The target is a lipocalin-like domain-containing protein. The binding site lies across the face of its β-strands and takes in adjoining loops and the N-terminal segment.

Target sequence: MTAPAGCQLIGRWRIIEADLWDRGYLNLGGPATITIGPDNNGEIAFGALQAGLDLSYGLSIVHFTWGGCDEMDDVTGDGHAELLDDGSIEITFAYHNGDEAILKAVRQTSSTAC

The starting design is a 92-residue minibinder with this sequence: SMERYFPRRRHRVIKRLFELFKRFYGGRGGNPLFDLFRDENGRYRFRVINEPEEPLSPEEEREFEERARELERQLNEIDREEREWERRRRRQ

Computed backbone of the complex, before any changes:
Amino acid sequence: MTAPAGCQLIGRWRIIEADLWDRGYLNLGGPATITIGPDNNGEIAFGALQAGLDLSYGLSIVHFTWGGCDEMDDVTGDGHAELLDDGSIEITFAYHNGDEAILKAVRQTSSTAC
Amino acid sequence: SMERYFPRRRHRVIKRLFELFKRFYGGRGGNPLFDLFRDENGRYRFRVINEPEEPLSPEEEREFEERARELERQLNEIDREEREWERRRRRQ
């Protein structure tokens, strides 16, 4: 647990835009989301990708490494998320040996049970 | 495209900042956190929150500060370059 105000990005976020994929692809497997948890763990899902995150926290920026699967392929990478003035986050999601995507997400105000 | 150029450059510098923090502060206990944030003027700034149980030596602290400030400058330079590029586009 952080002693000061804590990380402002903790919570669940709905991914609404990406530079590399349209909204149809983002939501292919259900709502596209990134969850930034308080225990150094998080998760991200969009399109055919599902991955776990290992987080390092700042107050308004998090850095992460990630690993998961994209359809049937095991994939890994790193990234970060920055809180913007409008309350959304901008996410850089980078594949090792692959593309870097820029995503935009807004805080999810109510959760849906999985 | 240029929409991806500046965010990618920022990401690389932010990654190096967090790696630098881990190199100097990792494994020292105390749960130190690296706070990278924007100040009132929109400029990137950093600070370390919570002291490690095993403190850095004065030499280590100076080296971390010097290298972190250099990366901070680079991050703010990327922002400045982006604003100039956007301004030039509007005039053309």
């Amino acid at each position: 647990m952080t002693a000061p105000a804590g990380c402002q990005l903790i919570g669940r976020w709905r991914i609404i835009e990406a530079d590399l994929w349209d909204r149809g692809y983002l939501n292919l497997g259900g709502p596209a989301t990134i969850t930034i948890g308080p225990d150094n763990n998080g998760e991200i899902a969009f399109g055919a990708l599902q991955a776990g995150l290992d987080l390092s926290y700042g107050l308004s920026i998090v850095h992460f490494t990630w690993g998961g699967c994209d359809e049937m392929d095991d994939v890994t990478g790193d990234g970060h998320a920055e809180l913007l003035d409008d309350g959304s986050i901008e996410i850089t999601f980078a594949y090792h040996n692959g593309d870097e995507a820029i995503l935009k997400a807004v805080r999810q105000t109510s959760s849906t049970a999985c | 495209s240029m929409e991806r150029y500046f965010p990618r450059r920022r990401h690389r510098v932010i990654k190096r900042l967090f790696e630098l923090f881990k190199r100097f502060y990792g494994g020292r206990g105390g749960n130190p956190l690296f706070d990278l944030f924007r100040d009132e003027n929109g400029r990137y700034r950093f600070r370390v929150i919570n002291e490690p149980e095993e403190p850095l030596s004065p030499e280590e602290e100076r080296e971390f500060e010097e290298r972190a400030r250099e990366l901070e400058r680079q991050l703010n330079e990327i922002d400045r370059e982006e604003r100039e590029w956007e301004r030039r586009r509007r005039r053309q």

All structures and binding effects described here are predictions from modelled interfaces, not measurements.

At the start, the binder's first helix lies on the target's strands. Binder His11 hydrogen-bonds to target Asp78 and His80, Lys15 forms a salt bridge with target Asp78, and Phe18 rests against target Ser56, Ile61 and His63. The binder's first strand runs beside the target loop containing Leu59 and Ser60. Each round mutates the best design so far, called the parent, and is judged against it.

## Round 1: Phe18His

Predicted binding after Phe18His remains comparable, so the parent stays. The smaller, more polar ring keeps target His63 but lets go of Ser56 and Ile61, and binder Asp35 stops packing on target Leu59. New salt bridges, from binder Arg10 to target Glu90 and binder Arg12 to target Glu100, may offset these losses.

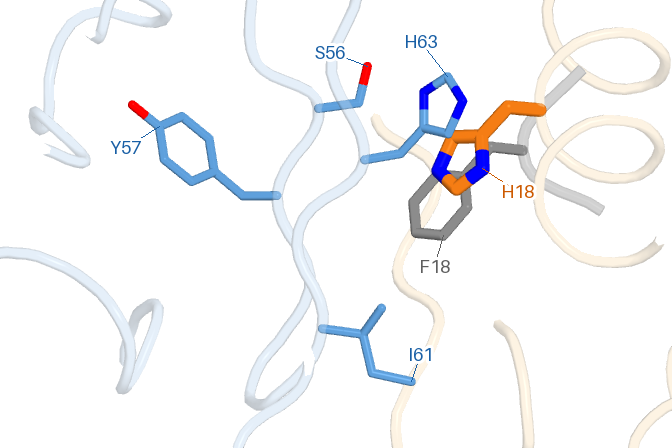
Phe18His, with the old side chain in gray, the new one in orange, and target Ser56, Tyr57, Ile61 and His63 in blue. Only one of the repeated predictions is pictured each time, with dashes for its possible hydrogen bonds; the text counts only contacts that most of the models share.

## Round 2: Pro7His + Arg12Glu + Tyr44Trp + Glu61Arg

In this binder, Pro7His + Arg12Glu + Tyr44Trp + Glu61Arg does not appreciably alter predicted binding and is set aside. His7 keeps proline's contact with target Ile102 and adds a hydrogen bond to Glu90. Trp44 reaches target Ile61 but gives up tyrosine's hydrogen bond to Glu82. Binder position 12 loses a marginal contact with target Glu100, and position 61 makes no lasting contact either way. Gains and losses may cancel.

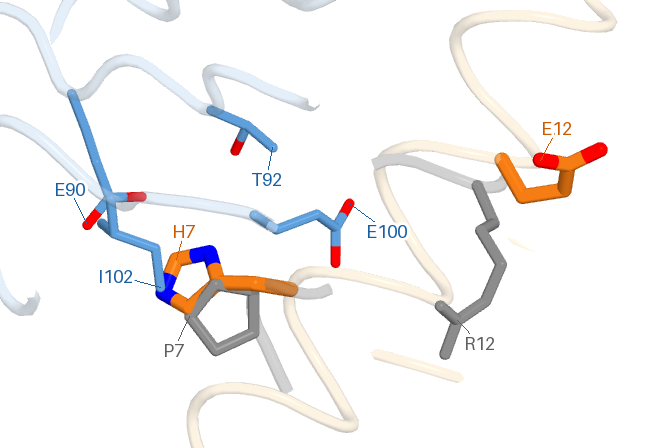
Pro7His and Arg12Glu, shown with target Glu90, Thr92, Glu100 and Ile102.

## Round 3: Pro7Gln + Lys15Arg + Glu82Met + Arg91Gln

The modelled interaction with the Pro7Gln + Lys15Arg + Glu82Met + Arg91Gln variant benefits, and it becomes the parent. Arg15 keeps the salt bridge to target Asp78 and now lies against His63, while binder Ile14 picks up target Ile61. Gln7 only grazes the area around target Ile102, and binder positions 82 and 91, in the second helix, stay off the interface. This round alone cannot apportion the credit.

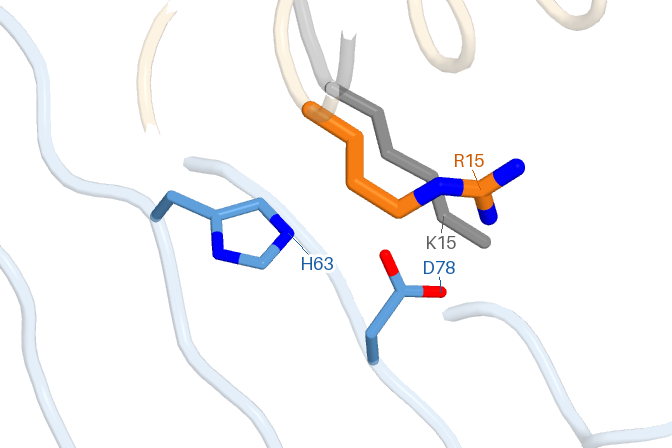
Lys15Arg beside target His63 and Asp78.

## Round 4: Phe34Tyr

Phe34Tyr is predicted to make the binder looser than the parent and is rejected. This first-strand residue keeps its backbone hydrogen bond with target Leu59 and gains contact with Ile61. However, binder Ile14 loses target Ile61 and binder Arg15 loses target His63, suggesting that accommodating the hydroxyl disturbs the helix's fit.

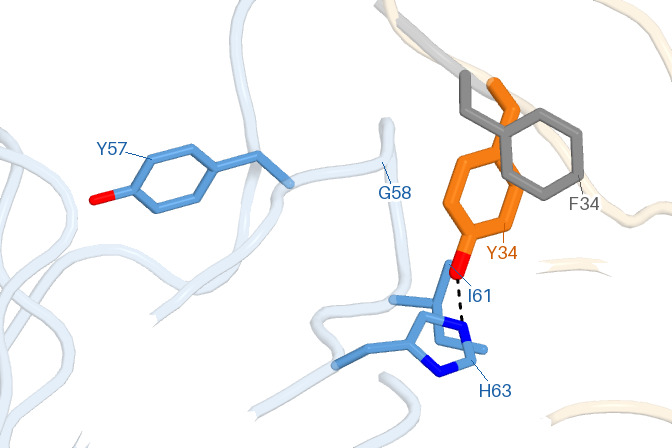
Phe34Tyr with target Tyr57, Gly58, Ile61 and His63.

## Round 5: Arg15Tyr

The Arg15Tyr variant, modelled with the target, is seemingly a weaker binder, so Arg15 stays. Tyrosine still packs on target His63, but a neutral ring cannot form the salt bridge to Asp78, which plausibly contributes to the decline.

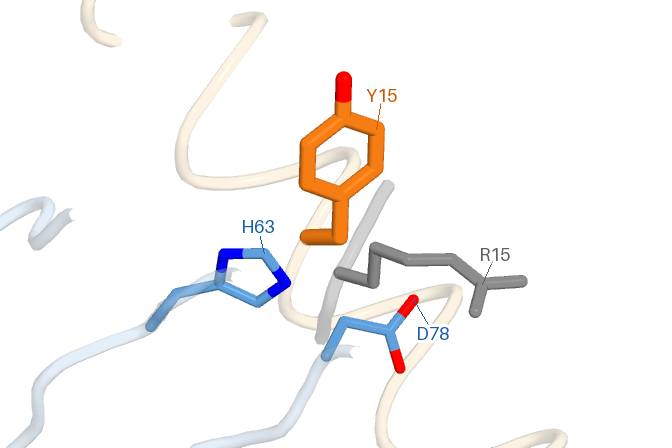
Arg15Tyr near target His63 and Asp78.

## Round 6: Phe18Tyr

The Phe18Tyr variant is dropped, with worse predicted binding. In the current parent, Phe18 spans target Ser56, Tyr57, Ile61, Val62 and His63, whereas tyrosine holds only Ser56 and His63. Binder Ile14 and Arg15 also lose target Ile61 and His63, respectively. The patch may have no comfortable place for an added hydroxyl.

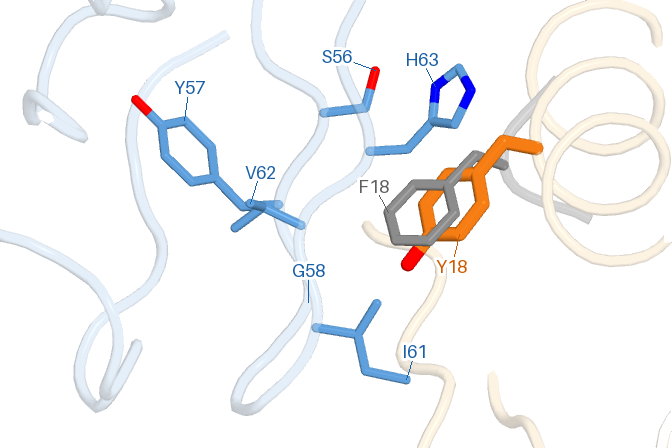
Phe18Tyr with target Ser56, Tyr57, Gly58, Ile61, Val62 and His63.

## Round 7: Phe18Leu

Computed binding after Phe18Leu deteriorates, and phenylalanine is retained. Leucine touches only target His63. Binder Asp35 gains target Gly58, but the Ile14 and Arg15 packing lost in the previous round is lost here too. Hydrophobicity alone seems insufficient without a broad, flat ring.

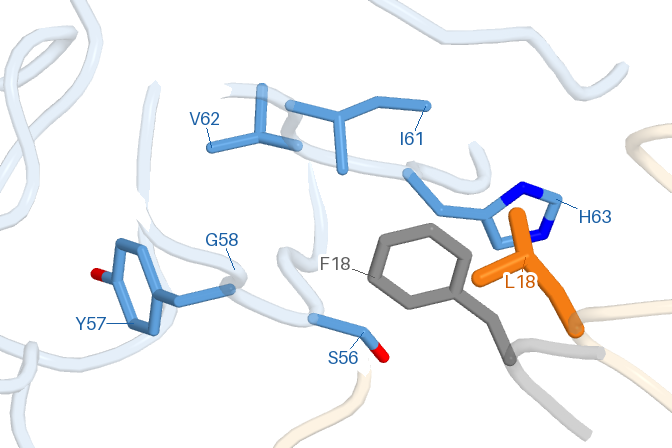
Phe18Leu against the target stretch from Ser56 to His63.

## Round 8: Arg15Lys

In this binder, Arg15Lys reduces predicted binding and is not kept. This reversal isolates one mutation from round 3 and supports arginine's share in that gain. Lysine both bridges to target Asp78 and packs on His63, so the contacts do not explain the difference. Arginine's flat guanidinium group may simply fit better there.

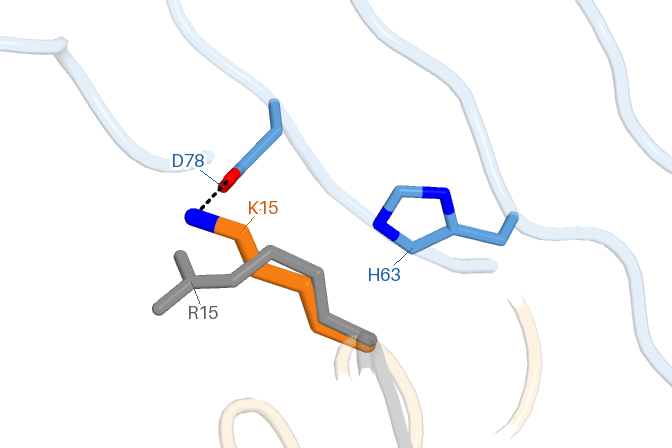
Arg15Lys alongside target His63 and Asp78.

## Round 9: Phe18Lys

The predicted interaction with the Phe18Lys variant suffers badly, and the parent stands. No reliable binding arrangement emerges, so there are no new contacts to read. A flexible, charged side chain is presumably a poor replacement for a ring resting on target Ile61 and Val62.

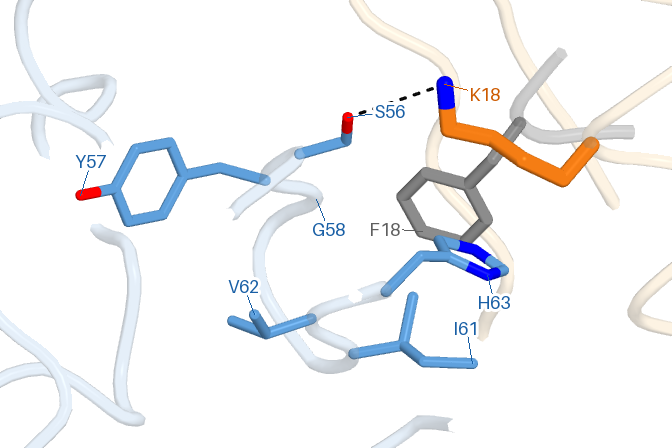
Phe18Lys with target Ser56, Tyr57, Gly58, Ile61, Val62 and His63.

## Round 10: Arg10Leu + Phe18Asp + Leu33Met + Leu36Phe

Arg10Leu + Phe18Asp + Leu33Met + Leu36Phe is predicted to make the binder far looser and is discarded. The complex cannot be modelled with confidence. In the parent, Arg10 brushes target Glu90, Leu33 sits against target Ala5 and Tyr57 to Leu59, and Leu36 rests on target Ile61. The charge replacing Phe18 is a suspect after round 9, but no mutation is isolated.

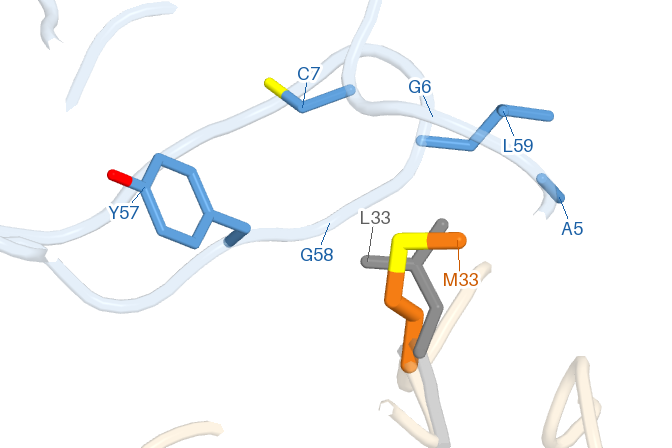
Leu33Met, with the variant laid onto the parent's pose, near target Ala5, Gly6, Cys7, Tyr57, Gly58 and Leu59.

## Round 11: Arg15Gln

Modelled in the complex, the Arg15Gln variant appears to be a weaker binder and is passed over. Like tyrosine, glutamine keeps target His63 but cannot form a salt bridge with Asp78. Since lysine also fell short, this position seems to reward arginine's shape as well as its charge.

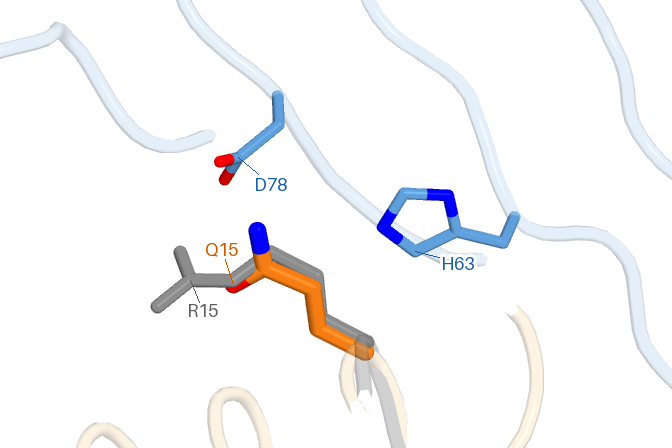
Arg15Gln next to target His63 and Asp78.

## Round 12: Asn50Arg

The Asn50Arg variant is a keeper, with far better predicted binding, and becomes the parent. On the binder's second strand, asparagine only skims target Ala5, and arginine little more than skims Pro4 and Ala5. The clearer changes are in the first strand: binder Phe34 gains target Gly58, and binder Asp35 hydrogen-bonds to both the backbone and side chain of target Ser60. The benefit may therefore be indirect, through better seating on this loop.

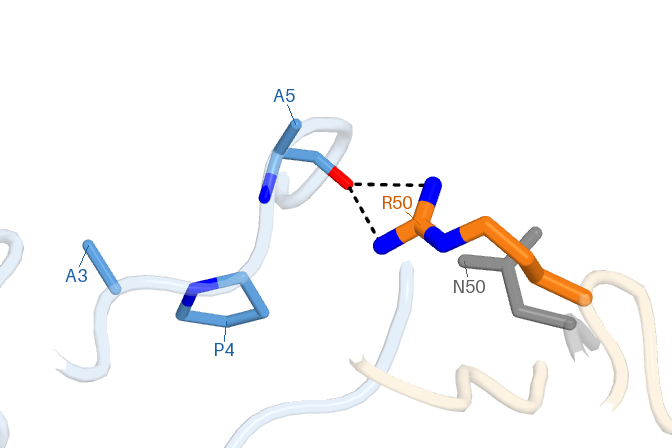
Asn50Arg near target Ala3, Pro4 and Ala5.

## Round 13: Phe6Leu + Leu33Gln + Phe37Tyr + Arg50Asn

Predicted binding after Phe6Leu + Leu33Gln + Phe37Tyr + Arg50Asn deteriorates sharply, leaving the parent in place. Gln33 trades leucine's packing on target Gly6, Gly58 and Leu59 for contact with Pro4 and a hydrogen bond to the Thr2 backbone. Asn50 loses touch with the target, while positions 6 and 37 contribute little before or after. Binder Ile14, Phe18 and Phe34 all shed packing, and gains such as a salt bridge from binder Arg38 to target Glu82 do not compensate. Reversing round 12 probably hurts, but its share is unresolved.

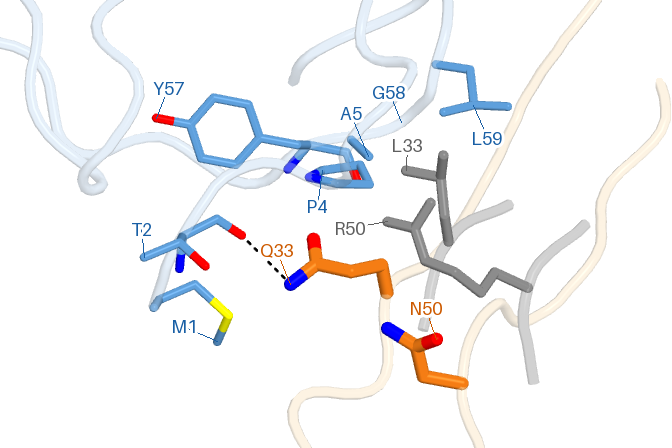
Leu33Gln and Arg50Asn with target Met1, Thr2, Pro4, Ala5, Tyr57, Gly58 and Leu59.

## Round 14: Phe18Asn + Leu33Met + Phe34Ile + Arg50Glu

In this binder, Phe18Asn + Leu33Met + Phe34Ile + Arg50Glu greatly reduces computed binding and is rejected. Asn18 retains only target His63, Met33 shifts to target Pro4, and Glu50 has no stable contact. Ile34 loses phenylalanine's packing on target Gly58 and Ile61 and the backbone hydrogen bond with Leu59. Binder Lys22 gains a hydrogen bond to target Ser56, but Asp35 loses its bond to the target's Ser60 side chain. The damage is too widespread to assign to one mutation.

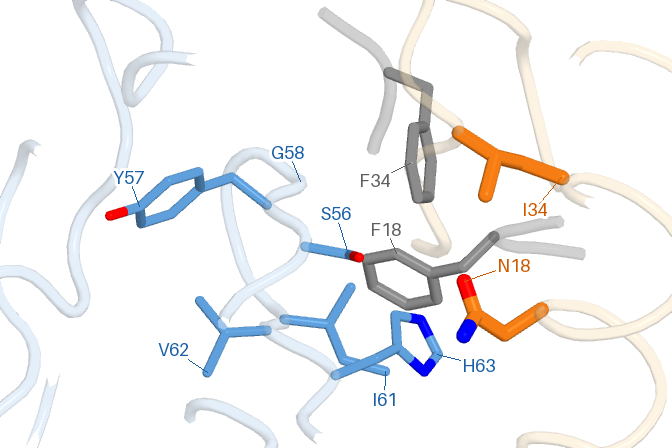
Phe18Asn and Phe34Ile with target Ser56, Tyr57, Gly58, Ile61, Val62 and His63.

## Round 15: Leu33Phe

The modelled interaction with the Leu33Phe variant suffers greatly, so leucine stays. Phenylalanine leaves target Gly6, Gly58 and Leu59 and packs on Pro4, as glutamine and methionine did in the previous rounds. Here the mutation acts alone, suggesting that leucine's compact, branched shape suits the space beside the loop.

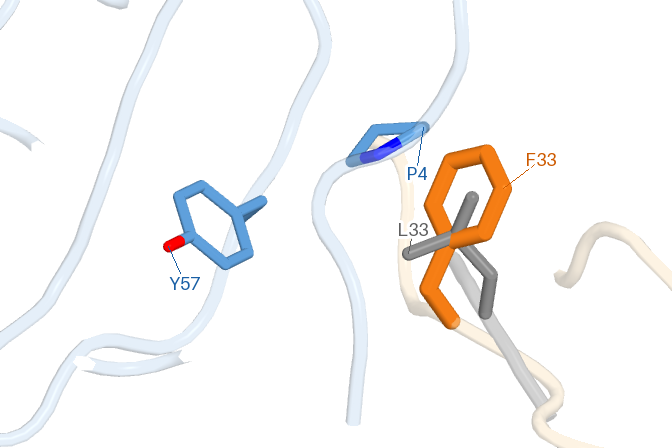
Leu33Phe, with the parent laid onto the new pose, near target Pro4 and Tyr57.

## Round 16: Tyr5Glu

Tyr5Glu is predicted to make the binder tighter than the parent and is carried forward. Neither side chain makes lasting contact with the target, so the contacts offer no explanation. Glutamate near a helix's N-terminus can stabilize it, which might help this arginine-rich helix.

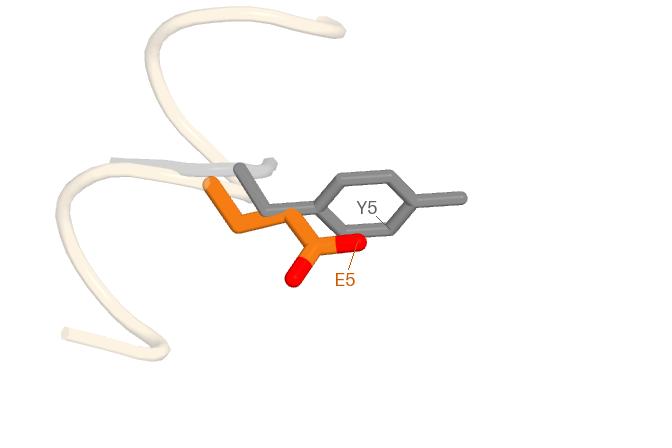
Tyr5Glu, with no target residue close enough to be drawn.

## Round 17: Ile14Val + Arg15Phe + Phe18Tyr + Asp35Ser

The Ile14Val + Arg15Phe + Phe18Tyr + Asp35Ser variant is seemingly a far weaker binder in the model and is dropped. No dependable pose is found. The mutations alter the parent's Ile14 packing on target Ile61 and His80, Arg15's bridge to Asp78, Phe18's broad contact and Asp35's hydrogen bonds to Ser60. Phe18Tyr was unfavorable alone, and the others may compound it.

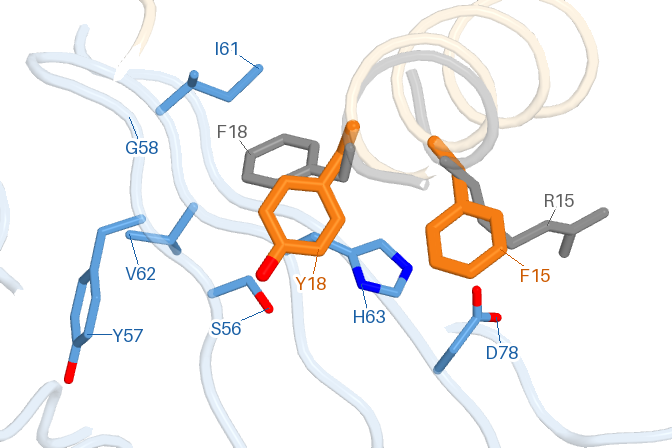
Phe18Tyr and Arg15Phe, with the variant laid onto the parent's pose, near target Ser56, Tyr57, Ile61, Val62, His63 and Asp78.

## The resulting design

The best design comes from round 16 and carries Tyr5Glu + Pro7Gln + Lys15Arg + Asn50Arg + Glu82Met + Arg91Gln. It has a confidently modelled interface and is predicted to bind far better than the start.

Final sequence: SMEREFQRRRHRVIRRLFELFKRFYGGRGGNPLFDLFRDENGRYRFRVIREPEEPLSPEEEREFEERARELERQLNEIDREMREWERRRRQQ

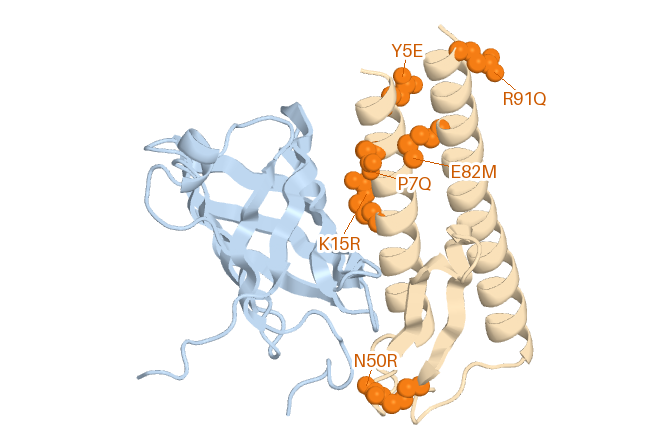
The final complex, with the target in pale blue, the binder in pale orange and the side chains that differ from the start as orange spheres.

## What the target wants

On the first helix, the predictions favor phenylalanine at binder position 18, covering target Ser56, Tyr57, Ile61, Val62 and His63, and arginine at 15, joining target Asp78 and His63. Binder Ile14 packs on target Ile61 and His80, while His11, never varied, hydrogen-bonds to target Asp78 and His80. Binder Arg4 and Arg10 meet the acidic rim, at target Asp99 and at Glu82 and Glu90, respectively. Away from the interface, glutamate is favored over tyrosine at position 5.

Along the target's Gly58 to Ile61 stretch, the models favor binder Leu33 and Phe34, accompanied by Asp35 and Leu36 hydrogen-bonding to target Ser60. Arginine is strongly preferred to asparagine at binder position 50, and in the final model it hydrogen-bonds to the backbone of target Ala5.

The predictions argue against a bulky ring at binder position 33, an added hydroxyl at 18 or 34, and lysine or neutral replacements at 15. Above all at 18, avoid charge: leucine also falls short there, and histidine only breaks even, in the starting design.